A phenylalanine on a loop, flanked by an aspartate and a tryptophan, marks the site on our target, a bacterial DUF488 family protein. The binder is a nanobody. All structures and binding effects described here come from a computer model, with none measured in a lab.

Target: MNIQIKRIYTAPSPSDGTRILVDRLWPRGLKKEDAKIDFWAKDVTPSNELRKWYHEDMEHRWDEFQRRYQNELNEHHEQLEQLRGMMEDKKVTLLTAAKNELRNHVIILKQLLEK

Starting nanobody: DVQLVESGGGLVQPGGSLRLSCAASGFTLSDYNMGWFRQAPGKEREFIGGINRRRGYTYYAVSVKGRFTISRDNSKNTLYLQMNSLRPEDTAVYYCAALSPFSFLSARYAEYWGQGTLVTVSS

Predicted complex (target, then binder):
Amino acid sequence: MNIQIKRIYTAPSPSDGTRILVDRLWPRGLKKEDAKIDFWAKDVTPSNELRKWYHEDMEHRWDEFQRRYQNELNEHHEQLEQLRGMMEDKKVTLLTAAKNELRNHVIILKQLLEK
Amino acid sequence: DVQLVESGGGLVQPGGSLRLSCAASGFTLSDYNMGWFRQAPGKEREFIGGINRRRGYTYYAVSVKGRFTISRDNSKNTLYLQMNSLRPEDTAVYYCAALSPFSFLSARYAEYWGQGTLVTVSS
């Protein structure tokens, strides 16, 4: 599959293909007309409860966050399958405002979509 | 008032073709992600394909990929579904829907629905 991850604040590129925002909250300081997104996939993002819990102690909660987020994603099978269908035919870029590029929910989402 | 009106349904033999239309009034169709859905008797409403407003990219369910084609004519404010190689399993009421801007192509995001048009594929 042809999936890349970018921060939403990185300039859009023609090579991005389908641009999908995968954050539950709209990125601060970015106008919707400037974001150049095709879809806002809110349903496949961590719940507000899980996001808040993780942010209380990100250093120690990463492993458990991954398990809990994967469990939440199991409840959104239809939306995940639609995403997979989009990725079969077109390049896809998943977008997030998350600052930590190695430990964020989009890493987990990408791994699940690639299975 | 906002309205979506499907037309073009009917009886067709297996292997045949039909073209459905979805005429929009009260809003500009190209401002929305648009979807085609169908509901067979006794089954849940199923996504069959859609078109993204920003790029005009089309997306299809696996069951119809390669047989159905979605297009739109912005000058007529109309969405189309070209259905080829029809099978008895394609028998359903077909609906178009206008989905929230930026939303995923899912019925849960539909702001407006048409009334539906019946397609029957039978010998």

Residues are numbered sequentially along each chain, not by an antibody scheme. Each step mutates the template, the best nanobody so far.

Step 1: what do R54Q and R108K do? In CDR2, Arg54 touches the target's Lys36 and Ile37 and pairs with Asp38, close to the like-charged Arg19. In CDR3, Arg108 pairs with target Asp43.

Prediction: The effect is about neutral, and the template stays. Lys108 keeps its salt bridge, while Gln54 only grazes the target. Relief from repulsion may offset the lost bonds.

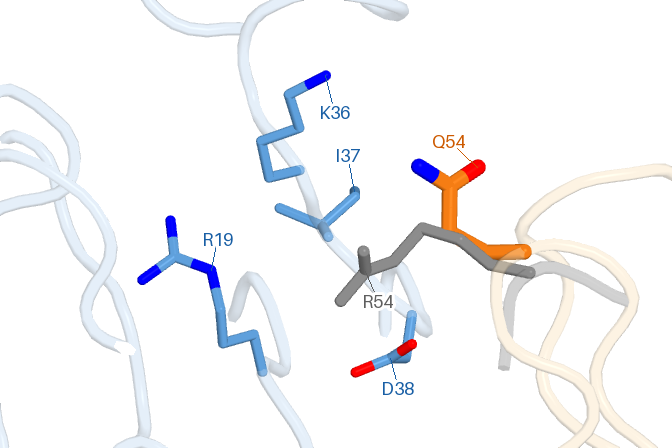
R54Q, with the old side chain gray, the new one orange, and target Arg19, Lys36, Ile37 and Asp38 blue. Each close-up shows one of several predicted models, with close polar atoms joined by dashes; the text follows the consensus of the predictions, so the two can differ.

Step 2: how about L105F and S106D in CDR3? Leu105 rests on the target's Phe39 and hydrogen-bonds through its backbone to Gln82, which the binder's Ser106 merely brushes.

Prediction: The effect is positive, making this the template. Phe105 adds packing against target Gln82, and Asp106 hydrogen-bonds to target Gln79 despite the like charge of Asp43 nearby. The broader ring, the new bond or both could be responsible.

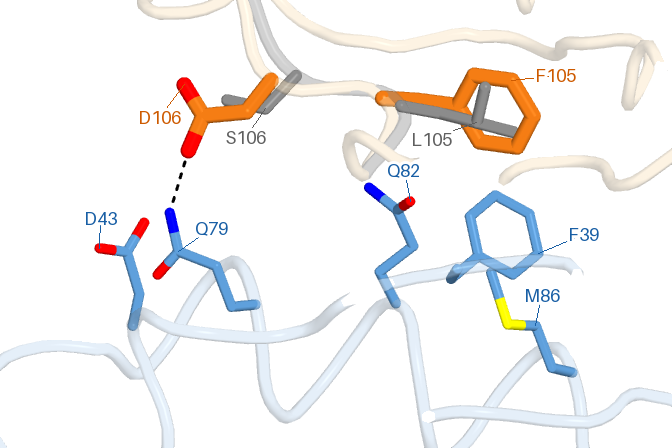
L105F and S106D beside target Phe39, Asp43, Gln79 and Gln82.

Step 3: what follows from R55Y and F105T? CDR2's Arg55 hardly reaches the target, while Phe105 lies against the target's Phe39 and Gln82.

Prediction: A strongly negative effect, with no reliable placement of the nanobody. Threonine may be too small and polar to cover Phe39, though Tyr55 could share the blame.

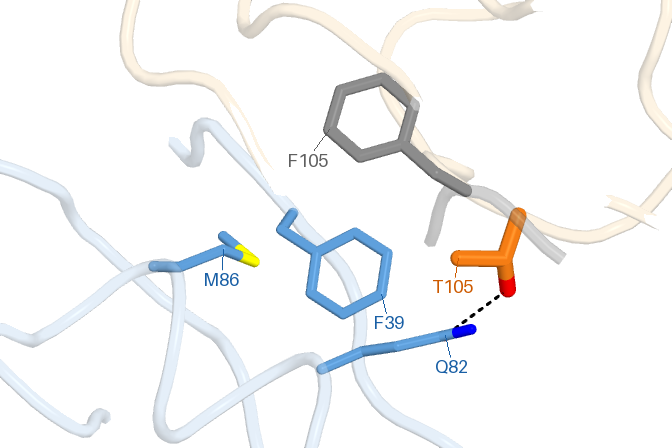
F105T with target Phe39, Gln82 and Met86.

Step 4: what if F105Y and Y109F move a hydroxyl between two CDR3 rings? Phe105 covers target Phe39 and Gln82, and Tyr109 hydrogen-bonds to target Asp43.

Prediction: The effect is sharply negative, and the model cannot settle on a complex. Phe109 has no hydroxyl to offer the aspartate, and one at 105 may fit poorly against a greasy surface.

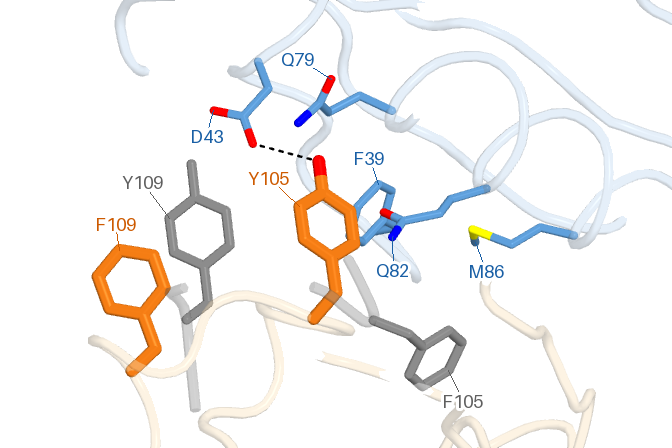
F105Y and Y109F near target Phe39, Asp43 and Gln82.

Step 5: how do F102D and F105I fare? CDR3's Phe102 leans on the target's Lys32 and Ile37 and shares a backbone hydrogen bond with Trp40. Phe105 contacts target Phe39 and Gln82.

Prediction: Heavily negative, leaving no trustworthy interface to inspect. Losing two rings while putting a charge beside Ile37 probably costs too much hydrophobic contact.

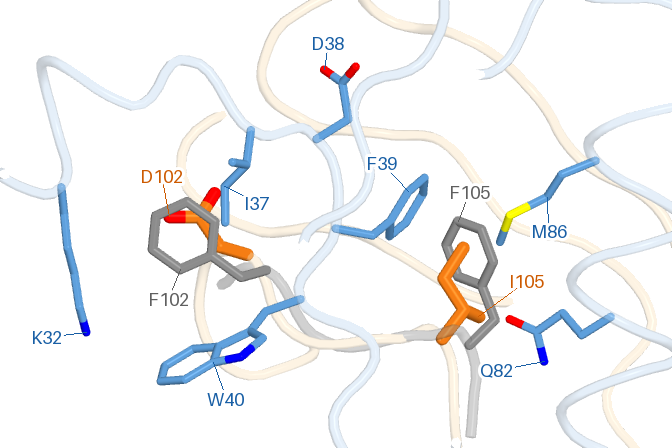
F102D and F105I among target Lys32, Ile37, Phe39, Trp40 and Gln82.

Step 6: what happens when R54Q comes with F105S? Arg54 forms the salt bridge to target Asp38, and Phe105 sits on target Phe39 and Gln82.

Prediction: The negative effect is large, and the binding geometry becomes uncertain. Since R54Q was tolerated in step 1, suspicion falls on the small, polar serine.

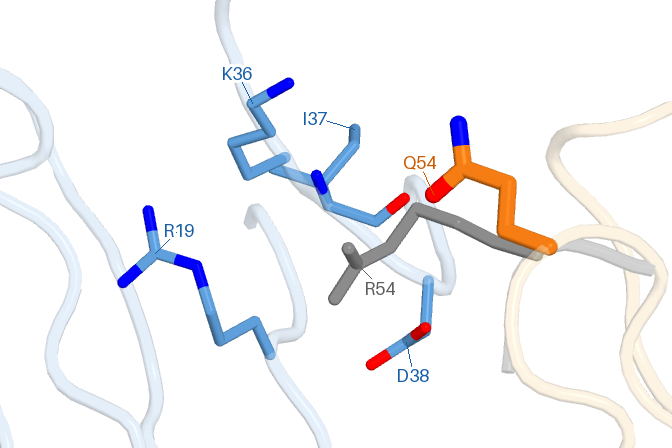
R54Q laid onto the earlier design's pose, near target Arg19, Lys36 and Asp38.

Step 7: what about two leucines, F102L and F105L? The outgoing rings touch the target's Lys32 and Ile37, and its Phe39 and Gln82, respectively.

Prediction: This comes out negative. Both leucines keep the same partners and backbone bonds, so the contacts do not explain the decline.

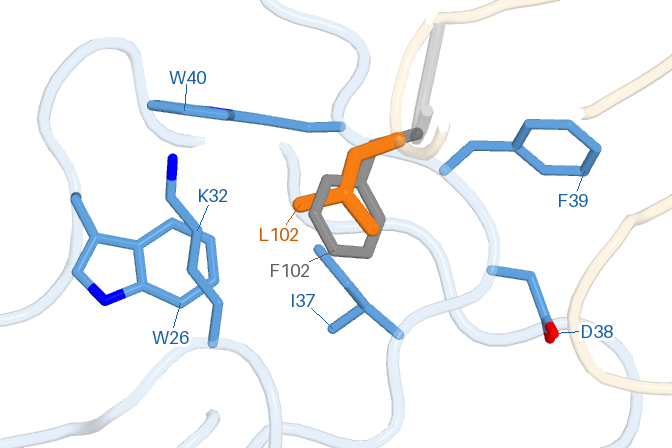
F102L beside target Trp26, Lys32, Ile37 and Trp40.

Step 8: where do R55Y and F104I lead? Arg55 skims the target, whereas CDR3's Phe104 nestles among its Ile20, Phe39, Ala41, Gln79, Gln82, Leu83 and Met86.

Prediction: The pair has a negative effect. Tyr55 meets target Asp38, but Ile104 reaches only Phe39 and Ala41, and binder Asp106 loses its bond to Gln79. Isoleucine, branched near the backbone, seems ill-shaped to span this pocket between loop and helix.

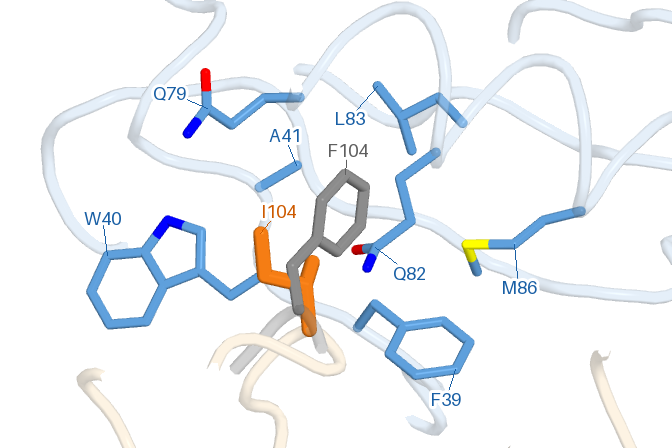
F104I among target Phe39, Ala41, Gln79, Gln82, Leu83 and Met86.

Step 9: what comes of F104S and F105Y? Phe104 fills that pocket, and both rings touch the target's Phe39 and Gln82.

Prediction: The effect is severely negative, and no dependable complex emerges. Serine would probably leave the pocket empty, although Tyr105 also featured in the setback of step 4.

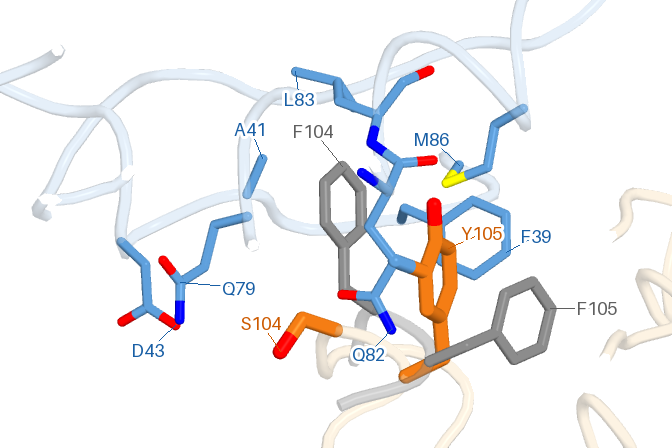
F104S and F105Y with target Phe39, Ala41, Gln82 and Met86.

Step 10: how does CDR2 take R54K and Y57T? Arg54 engages target Lys36 and Asp38, and Tyr57 lies along target Lys90.

Prediction: Negative. Thr57 still touches Lys90, but Lys54 makes no lasting contact, and binder Arg55 pairs with Asp38 instead. Positive charge alone may not replace arginine's reach and hydrogen bonding.

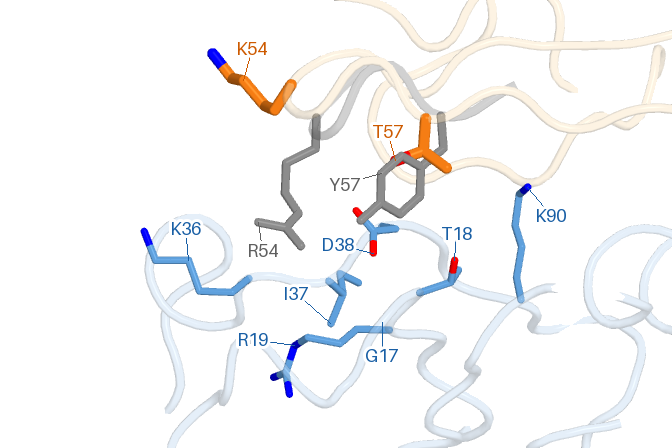
R54K and Y57T near target Lys36, Asp38 and Lys90.

Step 11: what do R108K and Y109N change? Both original residues hold the target's Asp43, by a salt bridge and a hydrogen bond respectively.

Prediction: A large negative effect results. Lys108 keeps the bridge, but Asn109 disengages, and binder Tyr59 loses target Thr18 and Phe39. R108K was tolerated in step 1, so the shorter side chain at 109 is the likelier cause.

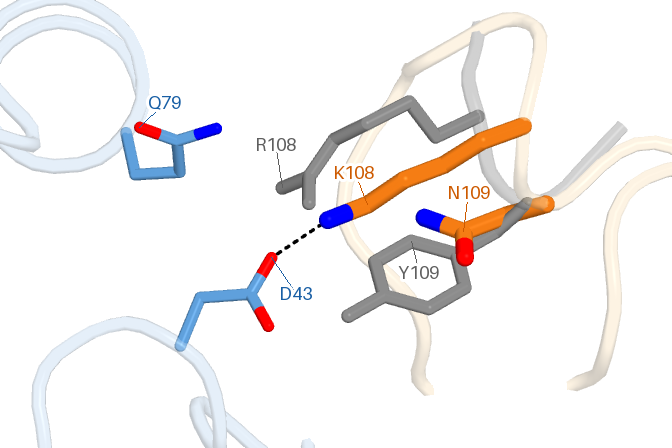
R108K and Y109N beside target Asp43 and Gln79.

Step 12: and N52D with Y109L? CDR2's Asn52 hydrogen-bonds to the backbone of target Asp38 and touches Phe39, while Tyr109 bonds to target Asp43.

Prediction: Here the effect is negative, and both hydrogen bonds vanish. Neither new side chain can donate one, and Asp52 probably adds repulsion from the target's Asp38.

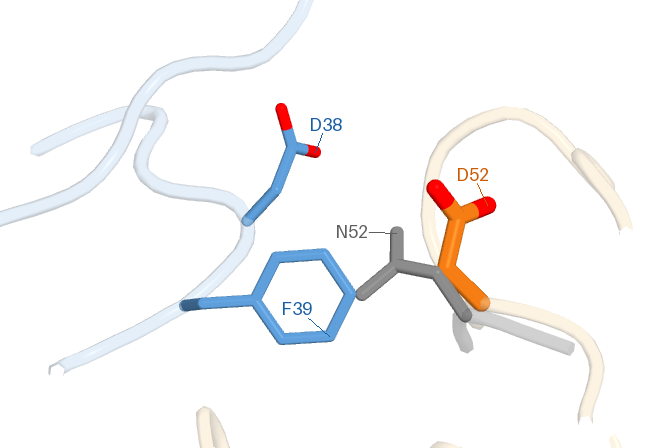
N52D next to target Asp38 and Phe39.

Step 13: what if R54W and R55W put two tryptophans in CDR2? Arg54 holds target Lys36 and Asp38, while Arg55 hovers near target Pro14, Gly17 and Asp38.

Prediction: The effect is strongly negative. Trp54 finds target Lys36 and Ile37, and Trp55 finds Pro14, but the salt bridge is gone, as is binder Asn52's hydrogen bond. The bulky rings may displace CDR2.

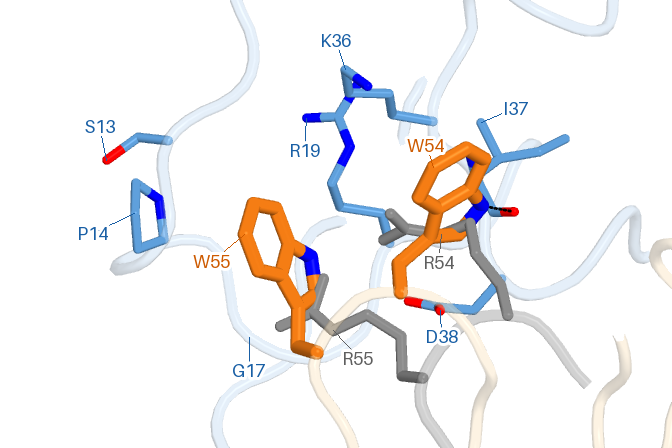
R54W and R55W among target Pro14, Lys36, Ile37 and Asp38.

Step 14: how do F102I and F104L play out? Phe102 rests on target Lys32 and Ile37, and Phe104 occupies the pocket between target Phe39 and the helix.

Prediction: Together they have a positive effect and enter the template. Ile102 packs against target Ile37 and Trp40, keeping its backbone bond. Leu104 touches target Phe39, Ala41, Gln79 and Met86, reaching the helix as isoleucine did not. With fewer partners than before, the gain may reflect a better fit at either position.

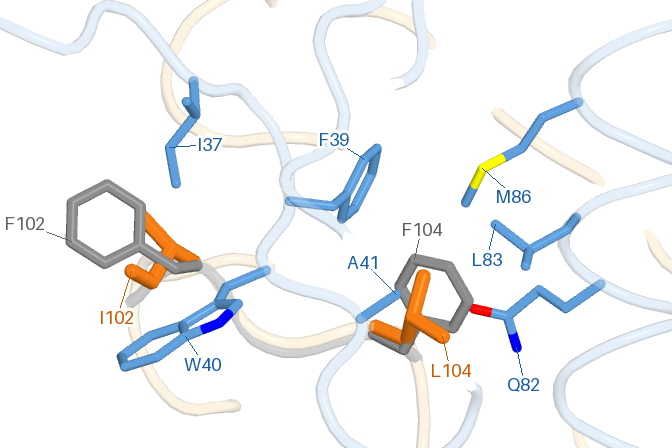
F102I and F104L with target Ile37, Phe39, Trp40, Ala41 and Met86.

Step 15: what is the effect of N52T and F105L? Asn52 contacts target Asp38 and Phe39, and Phe105 now covers target Met86 as well as Phe39 and Gln82.

Prediction: It is deeply negative, with no convincing docked arrangement. Leu105 allowed a complex in earlier designs, which hints that threonine cannot reproduce Asn52's hydrogen bond. The ring at 105 may also matter more now that its aromatic neighbours are gone.

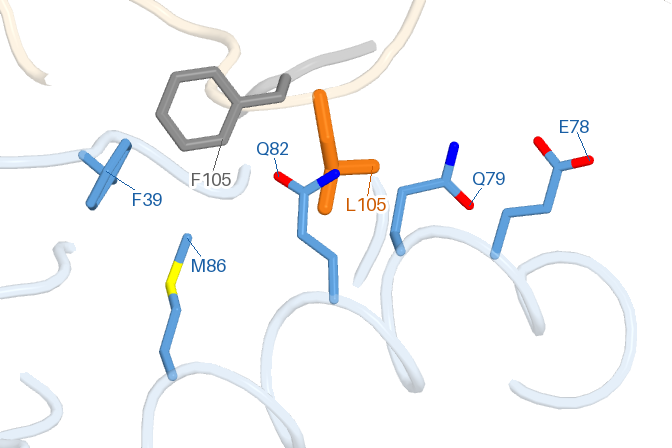
F105L laid onto the earlier design's pose, by target Phe39, Gln82 and Met86.

Step 16: what do R54L and S103E bring? Arg54 bonds to target Lys36 and Asp38, and CDR3's Ser103 lightly brushes target Phe39 and Trp40.

Prediction: A negative effect. Leu54 still leans on Lys36 but makes neither polar bond, and Glu103 gains no firm contact. Glutamine also gave up those bonds without evident cost, so leucine's greasiness or the new charge at 103 may be responsible.

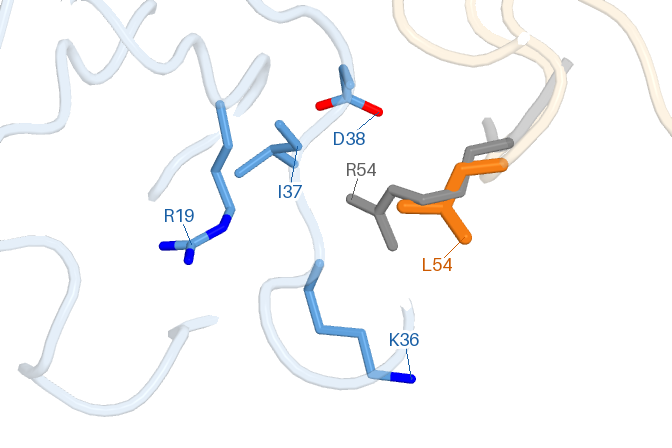
R54L near target Arg19, Lys36 and Asp38.

Step 17: how about Y57S and A107L? Tyr57 lies against target Lys90, while CDR3's Ala107 has no regular partner on the target.

Prediction: The effect is positive, and both mutations join the template. Ser57 scarcely reaches Lys90, and Leu107 makes no consistent contact, so direct contacts do not explain the gain. A like-charge encounter between binder Glu44 and target Glu78 disappears, which might help.

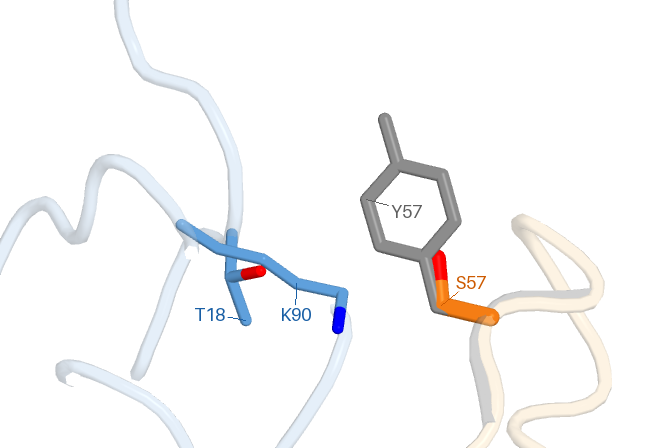
Y57S beside target Thr18 and Lys90.

Step 18: what happens with S103A and L104Q? Ser103 is at the margin of the interface, and Leu104 sits among target Phe39, Ala41, Gln79 and Met86.

Prediction: Negative, by a wide margin. Gln104 hydrogen-bonds to target Gln82 but keeps only Ala41 of those partners, and neighbouring Phe105 loses packing too. A polar amide appears to suit this largely hydrophobic pocket poorly.

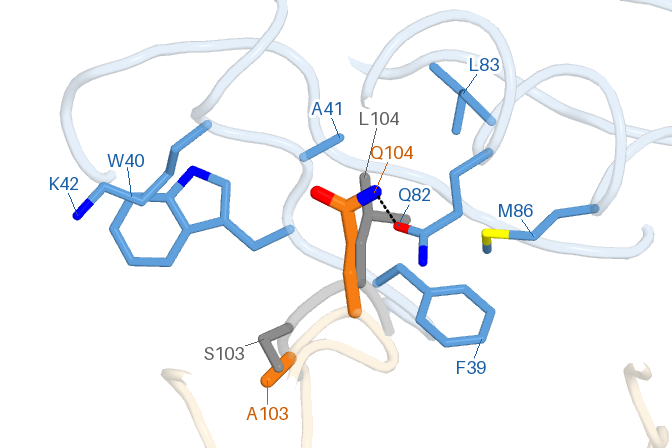
S103A and L104Q with target Phe39, Trp40, Ala41, Gln82 and Met86.

Step 19: where do R55N and L104Y take the design? Arg55 now bonds to the backbone of target Gly17 and touches Asp38, while Leu104 fills the pocket beside target Phe39.

Prediction: Their effect is strongly negative. Asn55 hydrogen-bonds to Asp38. Tyr104 touches target Ala41, Gln82 and Met86 but loses Phe39 and Gln79, and binder Asp106 loses its bond. Since phenylalanine fitted here, the extra hydroxyl is a plausible culprit, though R55N may contribute.

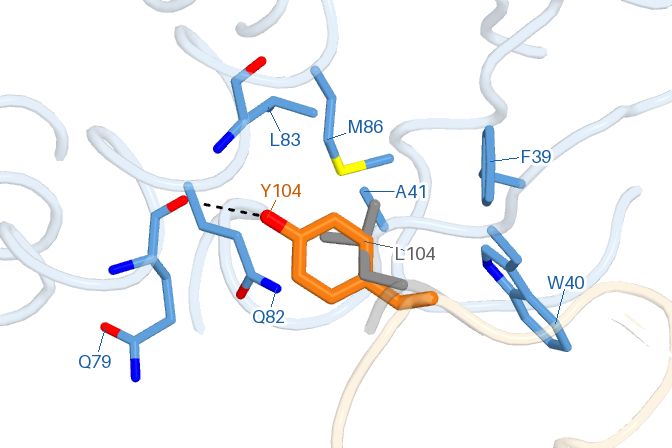
L104Y among target Phe39, Ala41, Gln79, Gln82 and Met86.

The best design is the template from step 17, predicted to be far better than the start, with a confidently modelled interface. It carries Y57S, F102I, F104L, L105F, S106D and A107L.

Final nanobody: DVQLVESGGGLVQPGGSLRLSCAASGFTLSDYNMGWFRQAPGKEREFIGGINRRRGSTYYAVSVKGRFTISRDNSKNTLYLQMNSLRPEDTAVYYCAALSPISLFDLRYAEYWGQGTLVTVSS

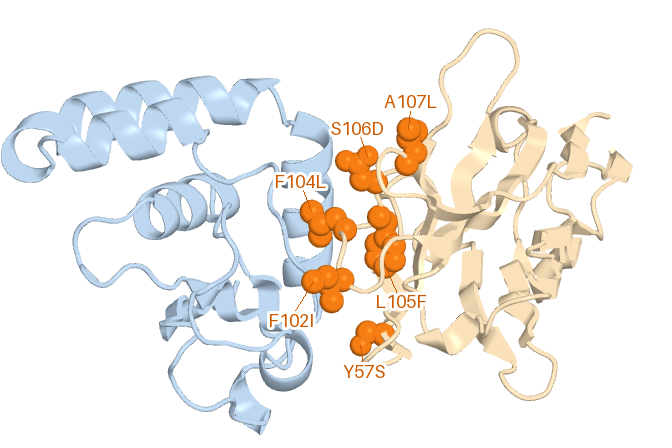
The final complex, with the target pale blue, the binder pale orange and side chains that differ from the start as orange spheres.

So what does this target want? Mutations came in pairs, so individual preferences are inferences, but the predictions favor hydrophobic CDR3 side chains around the target's Phe39. That means isoleucine at 102 against Ile37 and Trp40, leucine or phenylalanine at 104 reaching from loop to helix, and phenylalanine at 105 over Phe39, Gln82 and Met86.

Around that core, they favor well-matched polar partners: the binder's Asn52 and Arg54 for target Asp38, Asp106 for target Gln79, and Tyr109 plus a positive charge at 108 for target Asp43. Binder Tyr59, never mutated, adds contacts with target Thr18, Phe39 and Met86, while position 57 can be small. The predictions argue against polar side chains at 102, 104 and 105, isoleucine at 104, an acid at 52, paired tryptophans at 54 and 55, and giving up the tyrosine at 109.